# Designing a nanobody against IS66 family transposase OrfD

The target is IS66 family transposase OrfD from Oleiphilus messinensis.

Target sequence: MADKKAYQEWKTKAEQVRQISSDKKLARWQKAHLAGKALMGIDLNGLQSKHRRKFLNTISQINRILANYQLDSFDDYQKISEDELSEIIRLLKALTPP

Starting nanobody, numbered sequentially along its chain: QVQLVESGGGLVQAGGSLRLSCAASGFTSDGANYAWYRQAPGKEREWVAAIYGGGSLIKYADSVKGRFTISRDNAKNTVYLQMNSLKPEDTAVYYCYVLYLEPYWGQGTQVTVSA

Predicted structure:
Amino acid sequence: MADKKAYQEWKTKAEQVRQISSDKKLARWQKAHLAGKALMGIDLNGLQSKHRRKFLNTISQINRILANYQLDSFDDYQKISEDELSEIIRLLKALTPP
Amino acid sequence: QVQLVESGGGLVQAGGSLRLSCAASGFTSDGANYAWYRQAPGKEREWVAAIYGGGSLIKYADSVKGRFTISRDNAKNTVYLQMNSLKPEDTAVYYCYVLYLEPYWGQGTQVTVSA
């Protein structure tokens, strides 16, 4: 166990992602952006290497989707297709601690 | 939080070389997409080079192909832009750009190429 604080933070942030994803007041692009932002605060160096690798593989998949768009600011998430926003949200929701 | 610090800019004569660096912190660089942009006075910011997919996808603007090389050092969380055969039209503020779930911009470093 590398750092219990990092896993506790991940658990808290994963619950935030769940809450954001189900918030009826948010458009899908807002859900994707806010959920992604919630997960960015986690200290990945505090994770065991296998968990860090899984986390980074998922982030890389999302970044590959995002690279197809000219994103200068968070508002530019509105440029992303609804299908790709749904996939980003699915990937973010799947990032749960062990 | 994500922080980007560019360095390596300066004044150089045409035909010369500079190496720009972008030191990144607040994330593990393996998952990030990096790019360099530049903005000359009175002009729109333009894309220069990108290194995506953990280093496996590298692209350049036509105006810099063969002269500029983007690379990364994962151990240092640093991305580089090697600029060779510099021309006065390369004069600009150069910005580091990182896409890690959302876009991040550095503060920029001035490159001035004198005739």

Plausible as they may look, all structures and binding effects here are computed predictions, not measurements.

Round 1. Problem: Does the nanobody gain or lose affinity with L99->T + L101->F? Solution: It is predicted to lose affinity, so the starting design remains the baseline. Both leucines sit in CDR3, where L99 rests on target L66, and L101 nestles against target G36, I59 and I62. The variant has no reliable bound model. Threonine may offer too little nonpolar surface, or phenylalanine may be too bulky, but the two effects cannot be separated.

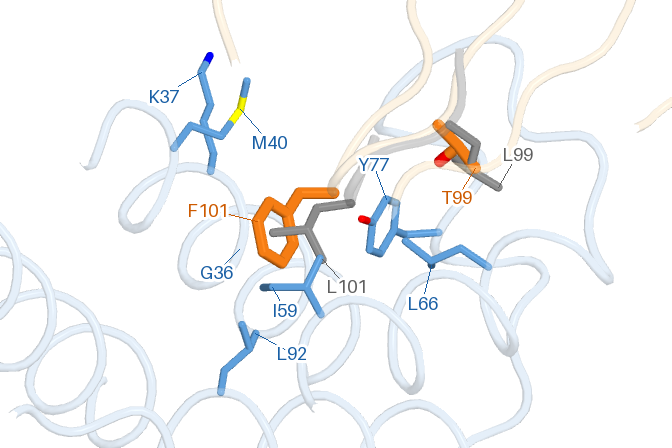
L99->T and L101->F near target G36, I59 and L66, with old side chains in gray, new ones in orange and target residues in blue. Here and below, any dashes link polar atoms that lie close in one sampled model; the text goes by what most predictions agree on, which may be fewer bonds.

Round 2. Problem: Does binding get better or worse with G31->N + P103->Y? Solution: Worse, the prediction says. In the baseline, CDR1's G31 hydrogen-bonds through its backbone to target N63, while CDR3's P103 lies against target L71, D72 and S73. No convincing complex emerges for the variant. Glycine and proline both shape a loop's backbone, so replacing either could disturb the fit.

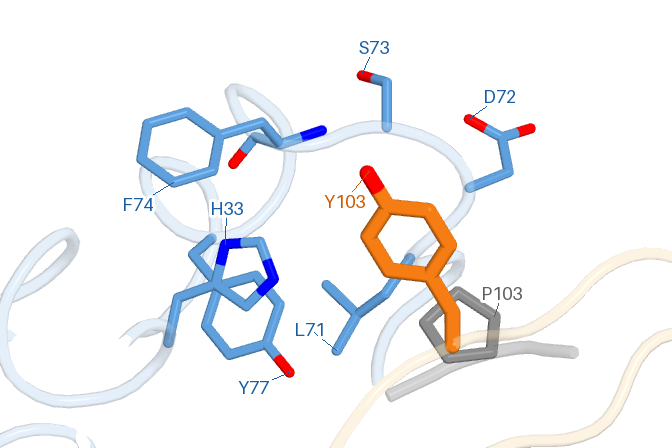
P103->Y beside target L71, D72, S73 and F74.

Round 3. Problem: Does the G54->D + E102->G variant bind more tightly than the baseline? Solution: Yes, it is predicted to bind more tightly, and both changes carry forward. In CDR3, E102 leans on target H33, whereas G102 makes a backbone hydrogen bond to target Y77. Binder P103 and Y104 pick up target F74, and binder F27 reaches target M40, although binder N33 and Y52 let go of target N63 and A67. Position 54 in CDR2 has no lasting contact either way, so the likelier explanation is that glycine lets CDR3 settle more snugly.

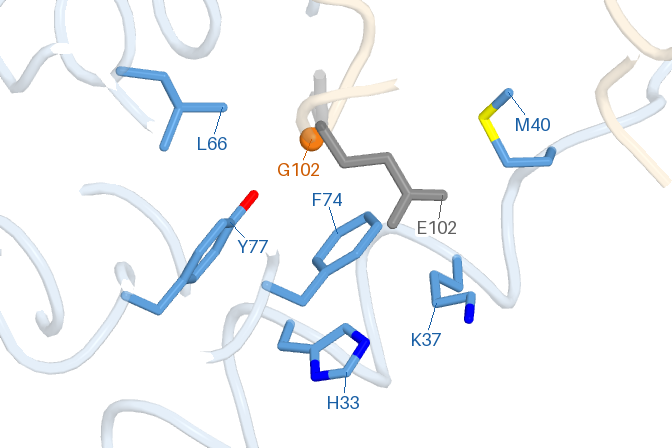
E102->G with target H33, F74 and Y77.

Round 4. Problem: Is it correct to say that G102->I + Y104->D outperforms the new baseline? Solution: No, it is expected to underperform. In CDR3, I102 touches target H33, G36 and K37 but gives up the hydrogen bond to Y77, and D104 loses the tyrosine's contact with target F74. New contacts appear elsewhere, while the hydrogen bonds from binder G31 and Y97 disappear. The nanobody seems to shift, so extra packing at one spot need not mean a better overall fit.

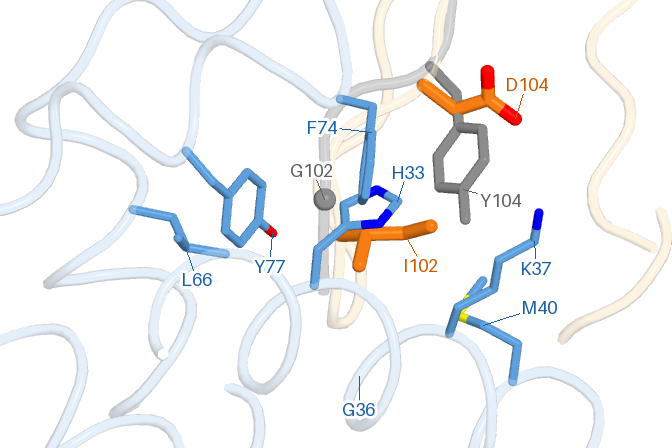
G102->I and Y104->D among target H33, G36, K37, F74 and Y77.

Round 5. Problem: Is affinity gained or lost with F27->I + G31->Q in CDR1? Solution: Lost, by the computation. The smaller I27 only grazes target M40, where the phenylalanine ring sits in the baseline. Q31 reaches target L56 but lacks glycine's backbone bond to target N63. Binder T28 and D30 also come away from target L44 and L56, and binder L101 loses its bond to target Y77, suggesting a disturbance that spreads beyond one loop.

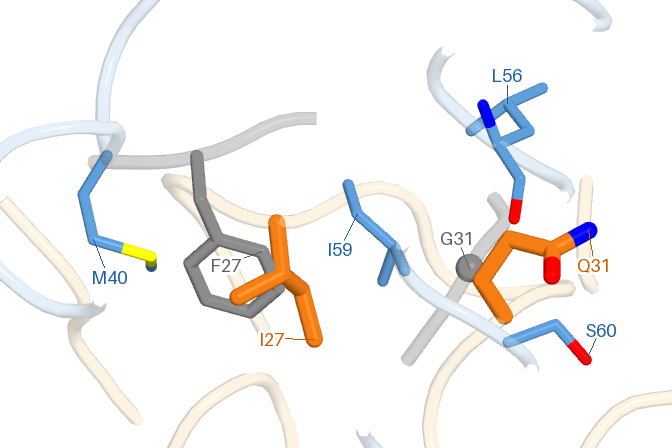
F27->I and G31->Q near target M40, L56 and I59.

Round 6. Problem: Does binding improve or decline with Y97->L + L101->N? Solution: It is predicted to decline steeply, with no dependable bound arrangement. In CDR3, Y97 hydrogen-bonds to the backbone of target L71, which a leucine side chain cannot do. Binder L101 occupies the nonpolar patch of target G36, M40, I59 and I62. Burying asparagine's polar amide there would probably be costly, though either change could contribute.

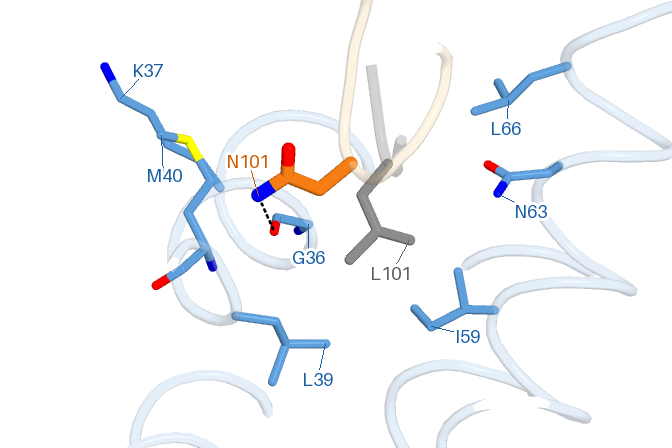
L101->N amid target G36, M40, I59 and N63.

Round 7. Problem: Does T28->S + Y97->W tighten binding? Solution: No, modelled binding is weaker. In CDR1, serine keeps threonine's contact with target L44. Binder W97, however, just brushes target L71 and forms no hydrogen bond to its backbone. That points toward position 97, where a larger aromatic ring apparently cannot stand in for a well-placed hydroxyl.

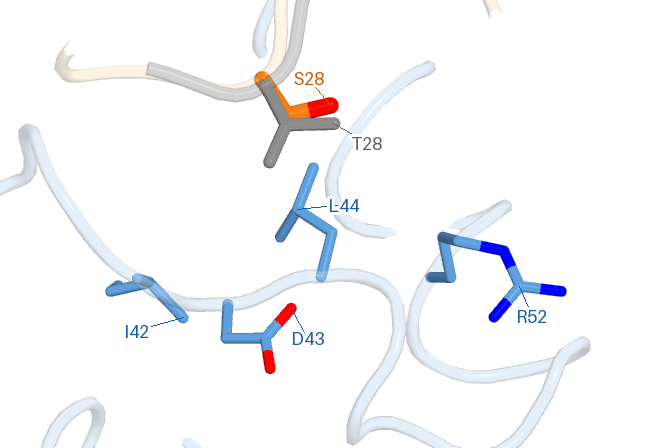
T28->S next to target I42, D43 and L44.

Round 8. Problem: Is it fair to say that Y97->H + Y104->F beats the baseline? Solution: No, it is predicted to fall short. Binder H97 preserves the bond to target L71, and F104 keeps target F74 while adding M40. The only loss is between binder F27 and target M40. These contacts do not clearly explain the result.

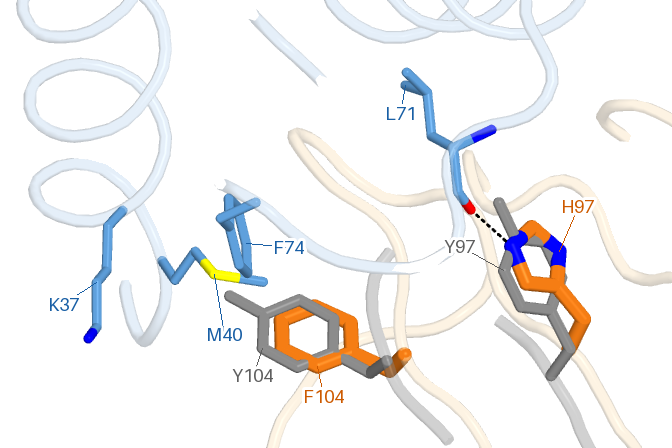
Y97->H and Y104->F with target M40, L71 and F74.

Round 9. Problem: Does the Y97->F + L99->D variant lose or gain affinity? Solution: It loses a great deal of predicted affinity and cannot be placed on the target with confidence. Phenylalanine lacks the hydroxyl that binder Y97 offers the backbone of target L71. Aspartate puts a charge where binder L99 meets the nonpolar side chains of target L66 and A67. Both are plausible liabilities.

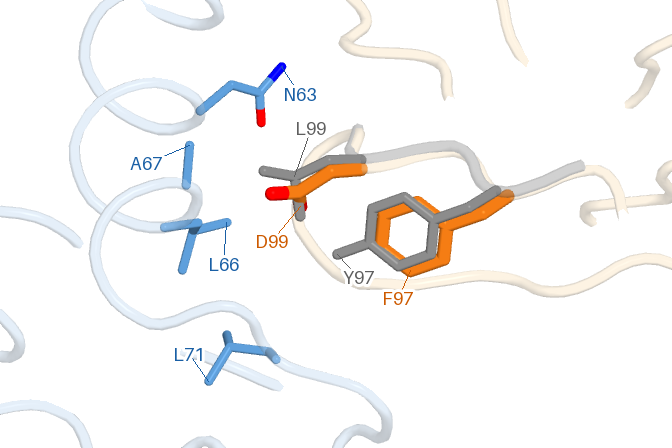
Y97->F and L99->D near target L66, A67 and L71.

Round 10. Problem: Does binding worsen or improve with Y100->A + L101->V? Solution: It is expected to worsen sharply, and the bound structure is uncertain. In the baseline, these CDR3 neighbors both cover target M40 and I59, with L101 also reaching target G36 and I62. The replacements are still nonpolar but smaller, which suggests that this surface needs enough side-chain volume as well as hydrophobicity.

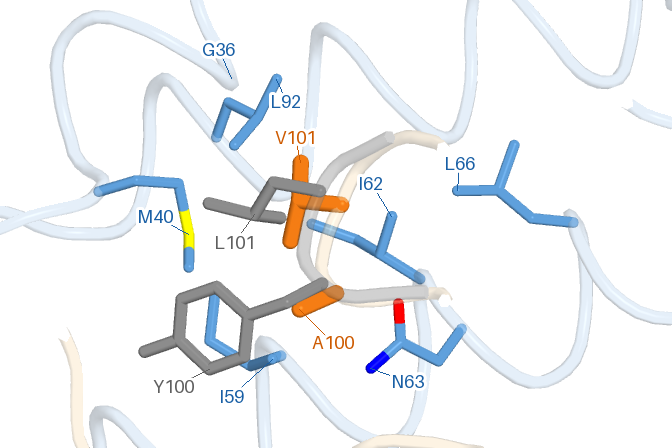
Y100->A and L101->V facing target G36, M40, I59 and I62.

Round 11. Problem: Does Y97->H + P103->Y hold the target more tightly than the baseline does? Solution: No, far less tightly in the prediction, which yields no trustworthy complex. Binder P103 normally fits along target L71, D72, S73 and F74. Since H97 can keep the bond to target L71, as round 8 shows, suspicion falls mainly on swapping the compact proline for tyrosine, a change shared with round 2.

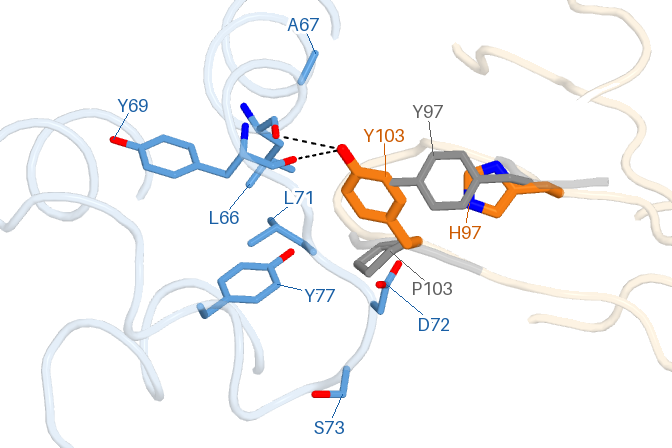
Y97->H and P103->Y alongside target L71, D72 and S73.

Round 12. Problem: Is it true that G31->Q + Y97->F outperforms the baseline? Solution: No, its computed binding is much poorer, with no settled position on the target. The changes put two hydrogen bonds at risk, from binder G31 to target N63 and from binder Y97 to target L71. Q31 still allows a modelled complex in round 5, so disturbing both anchors together may be what costs so much.

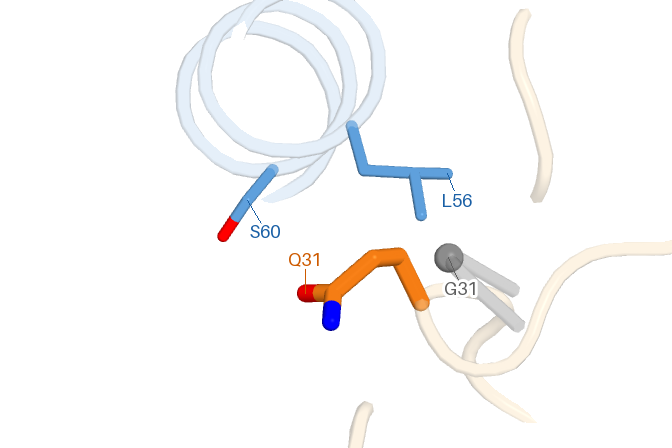
G31->Q close to target L56 and S60.

Round 13. Problem: Does affinity rise or fall with T28->P + S56->G? Solution: Predicted affinity rises, and this variant becomes the baseline. In CDR1, P28 keeps threonine's contact with target L44 and adds L56, a sensible setting for a nonpolar ring. Binder position 56, in CDR2, makes no persistent contact before or after, but nearby D54 now forms a salt bridge with target R64. Binder F27 and D30 loosen from target M40 and L56. The benefit could come from proline's packing, a more flexible CDR2, or both.

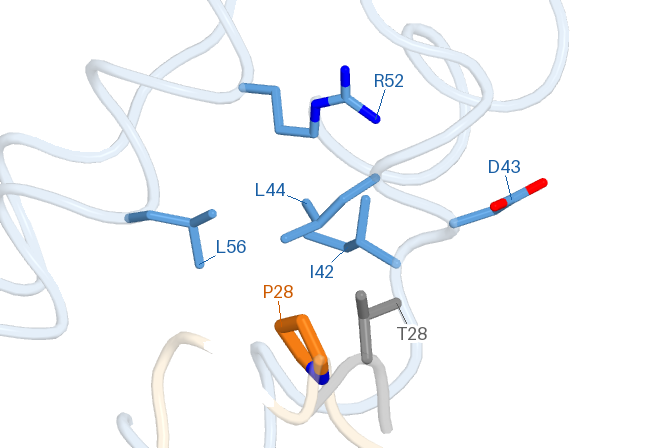
T28->P with target L44, R52 and L56.

Round 14. Problem: With P103->Y + Y104->M, does the nanobody's hold on the target weaken or strengthen? Solution: It weakens greatly, according to the prediction, and no credible complex results. Binder P103 lines the target stretch from L71 to F74, and binder Y104 also presses on F74. As in rounds 2 and 11, tyrosine at 103 looks like a poor fit, though it never appears alone and losing the ring at 104 may add to the damage.

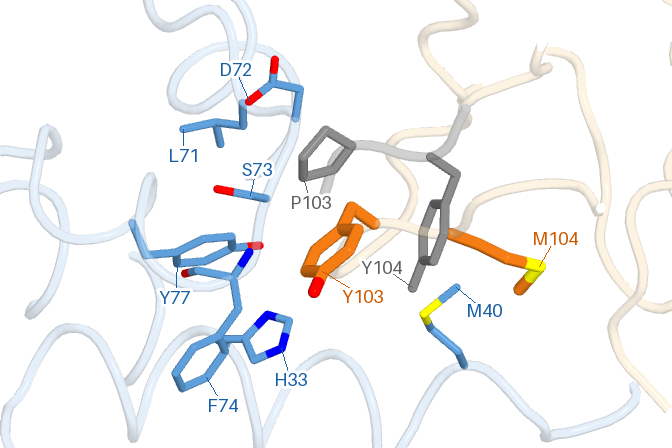
P103->Y and Y104->M by target L71, D72, S73 and F74.

Round 15. Problem: Is binding tighter with Y100->F + Y104->R? Solution: No, it is modelled as far weaker. Binder F100 keeps target I59 but trades M40 for L56. Binder R104 leaves target F74 and only skims M40, nonpolar partners that probably suit a ring better than a charge. The salt bridge from framework R45 to target D72 also goes, as does the bond from binder L101 to target Y77.

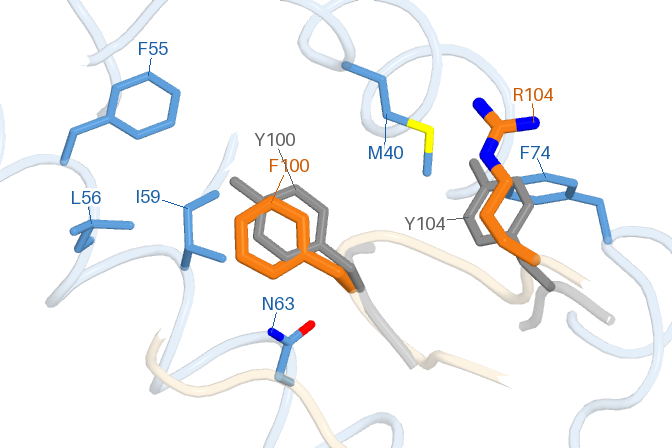
Y100->F and Y104->R around target M40, L56, I59 and F74.

Round 16. Problem: Is it correct that D30->V + L99->I outperforms the baseline? Solution: Yes, it is predicted to do so, and both changes are kept. In CDR1, D30 hardly reaches target L56, whereas V30 sits against it, pairing two nonpolar side chains. In CDR3, I99 retains target L66 and exchanges A67 for N63. Binder N33 regains its bond to the backbone of target N63, while binder L101 loses its bond to target Y77. Either change, or both, could supply the gain.

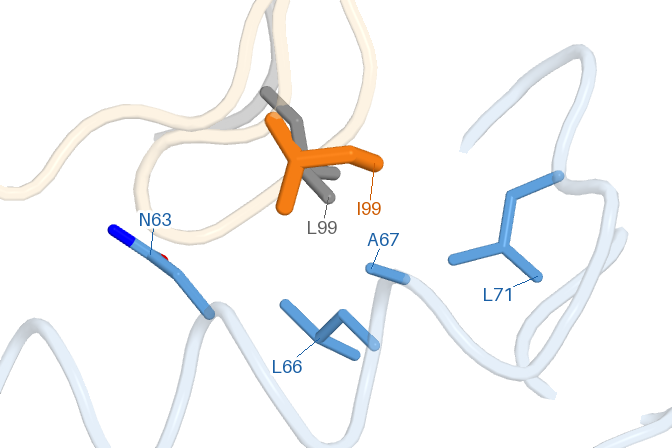
L99->I beside target N63, L66 and A67.

Round 17. Problem: Does the G31->Y + L57->S variant gain or lose affinity? Solution: It is expected to lose affinity, so the baseline stands. Binder Y31 keeps the backbone bond to target N63 and adds contact with target L56. In CDR2, S57 gives up leucine's faint touch on target R64. The contacts offer no clear reason for the decline.

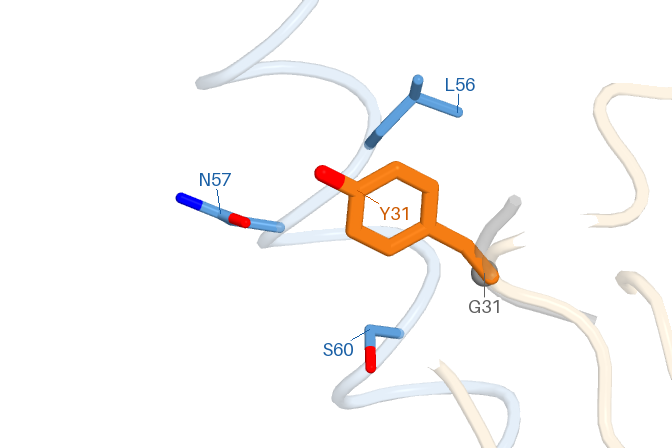
G31->Y near target L56, N57 and S60.

The best design overall comes from round 16 and carries T28->P + D30->V + G54->D + S56->G + L99->I + E102->G. It is predicted to bind far better than the starting nanobody, with moderate confidence in the modelled interface.

Final sequence: QVQLVESGGGLVQAGGSLRLSCAASGFPSVGANYAWYRQAPGKEREWVAAIYGDGGLIKYADSVKGRFTISRDNAKNTVYLQMNSLKPEDTAVYYCYVIYLGPYWGQGTQVTVSA

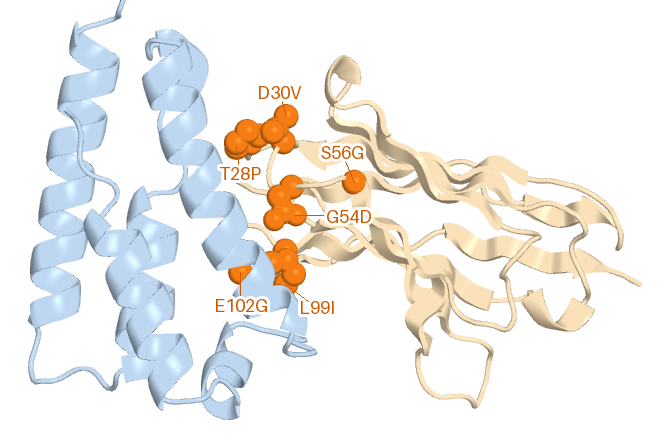
The whole final complex, with the target in pale blue, the binder in pale orange and side chains that differ from the start as orange spheres.

What does this target want from a binder? The predictions favor a CDR3 that covers its nonpolar helical surface: isoleucine at 99 against target L66, tyrosine at 100 over M40 and I59, and leucine at 101 among G36, M40, I59 and I62. They favor glycine at 102, whose backbone bonds to target Y77, followed by proline at 103 and tyrosine at 104 along the target stretch from L71 to F74. In CDR1, compact nonpolar residues at 28 and 30 suit target L44 and L56.

Polar anchors surround that core. Binder Y97 and W105 bond to the target backbone at L71 and D72, binder G31 and N33 hold target N63, and binder R45 and D54 pair with target D72 and R64.

Because the changes come in pairs, these individual preferences remain inferences. Still, the predictions argue against polar or charged residues at 99 and 101, shrinking 100 or 101, adding bulk at 101 through 103, and replacing G31, Y97 or Y104, even when the substitute looks chemically similar.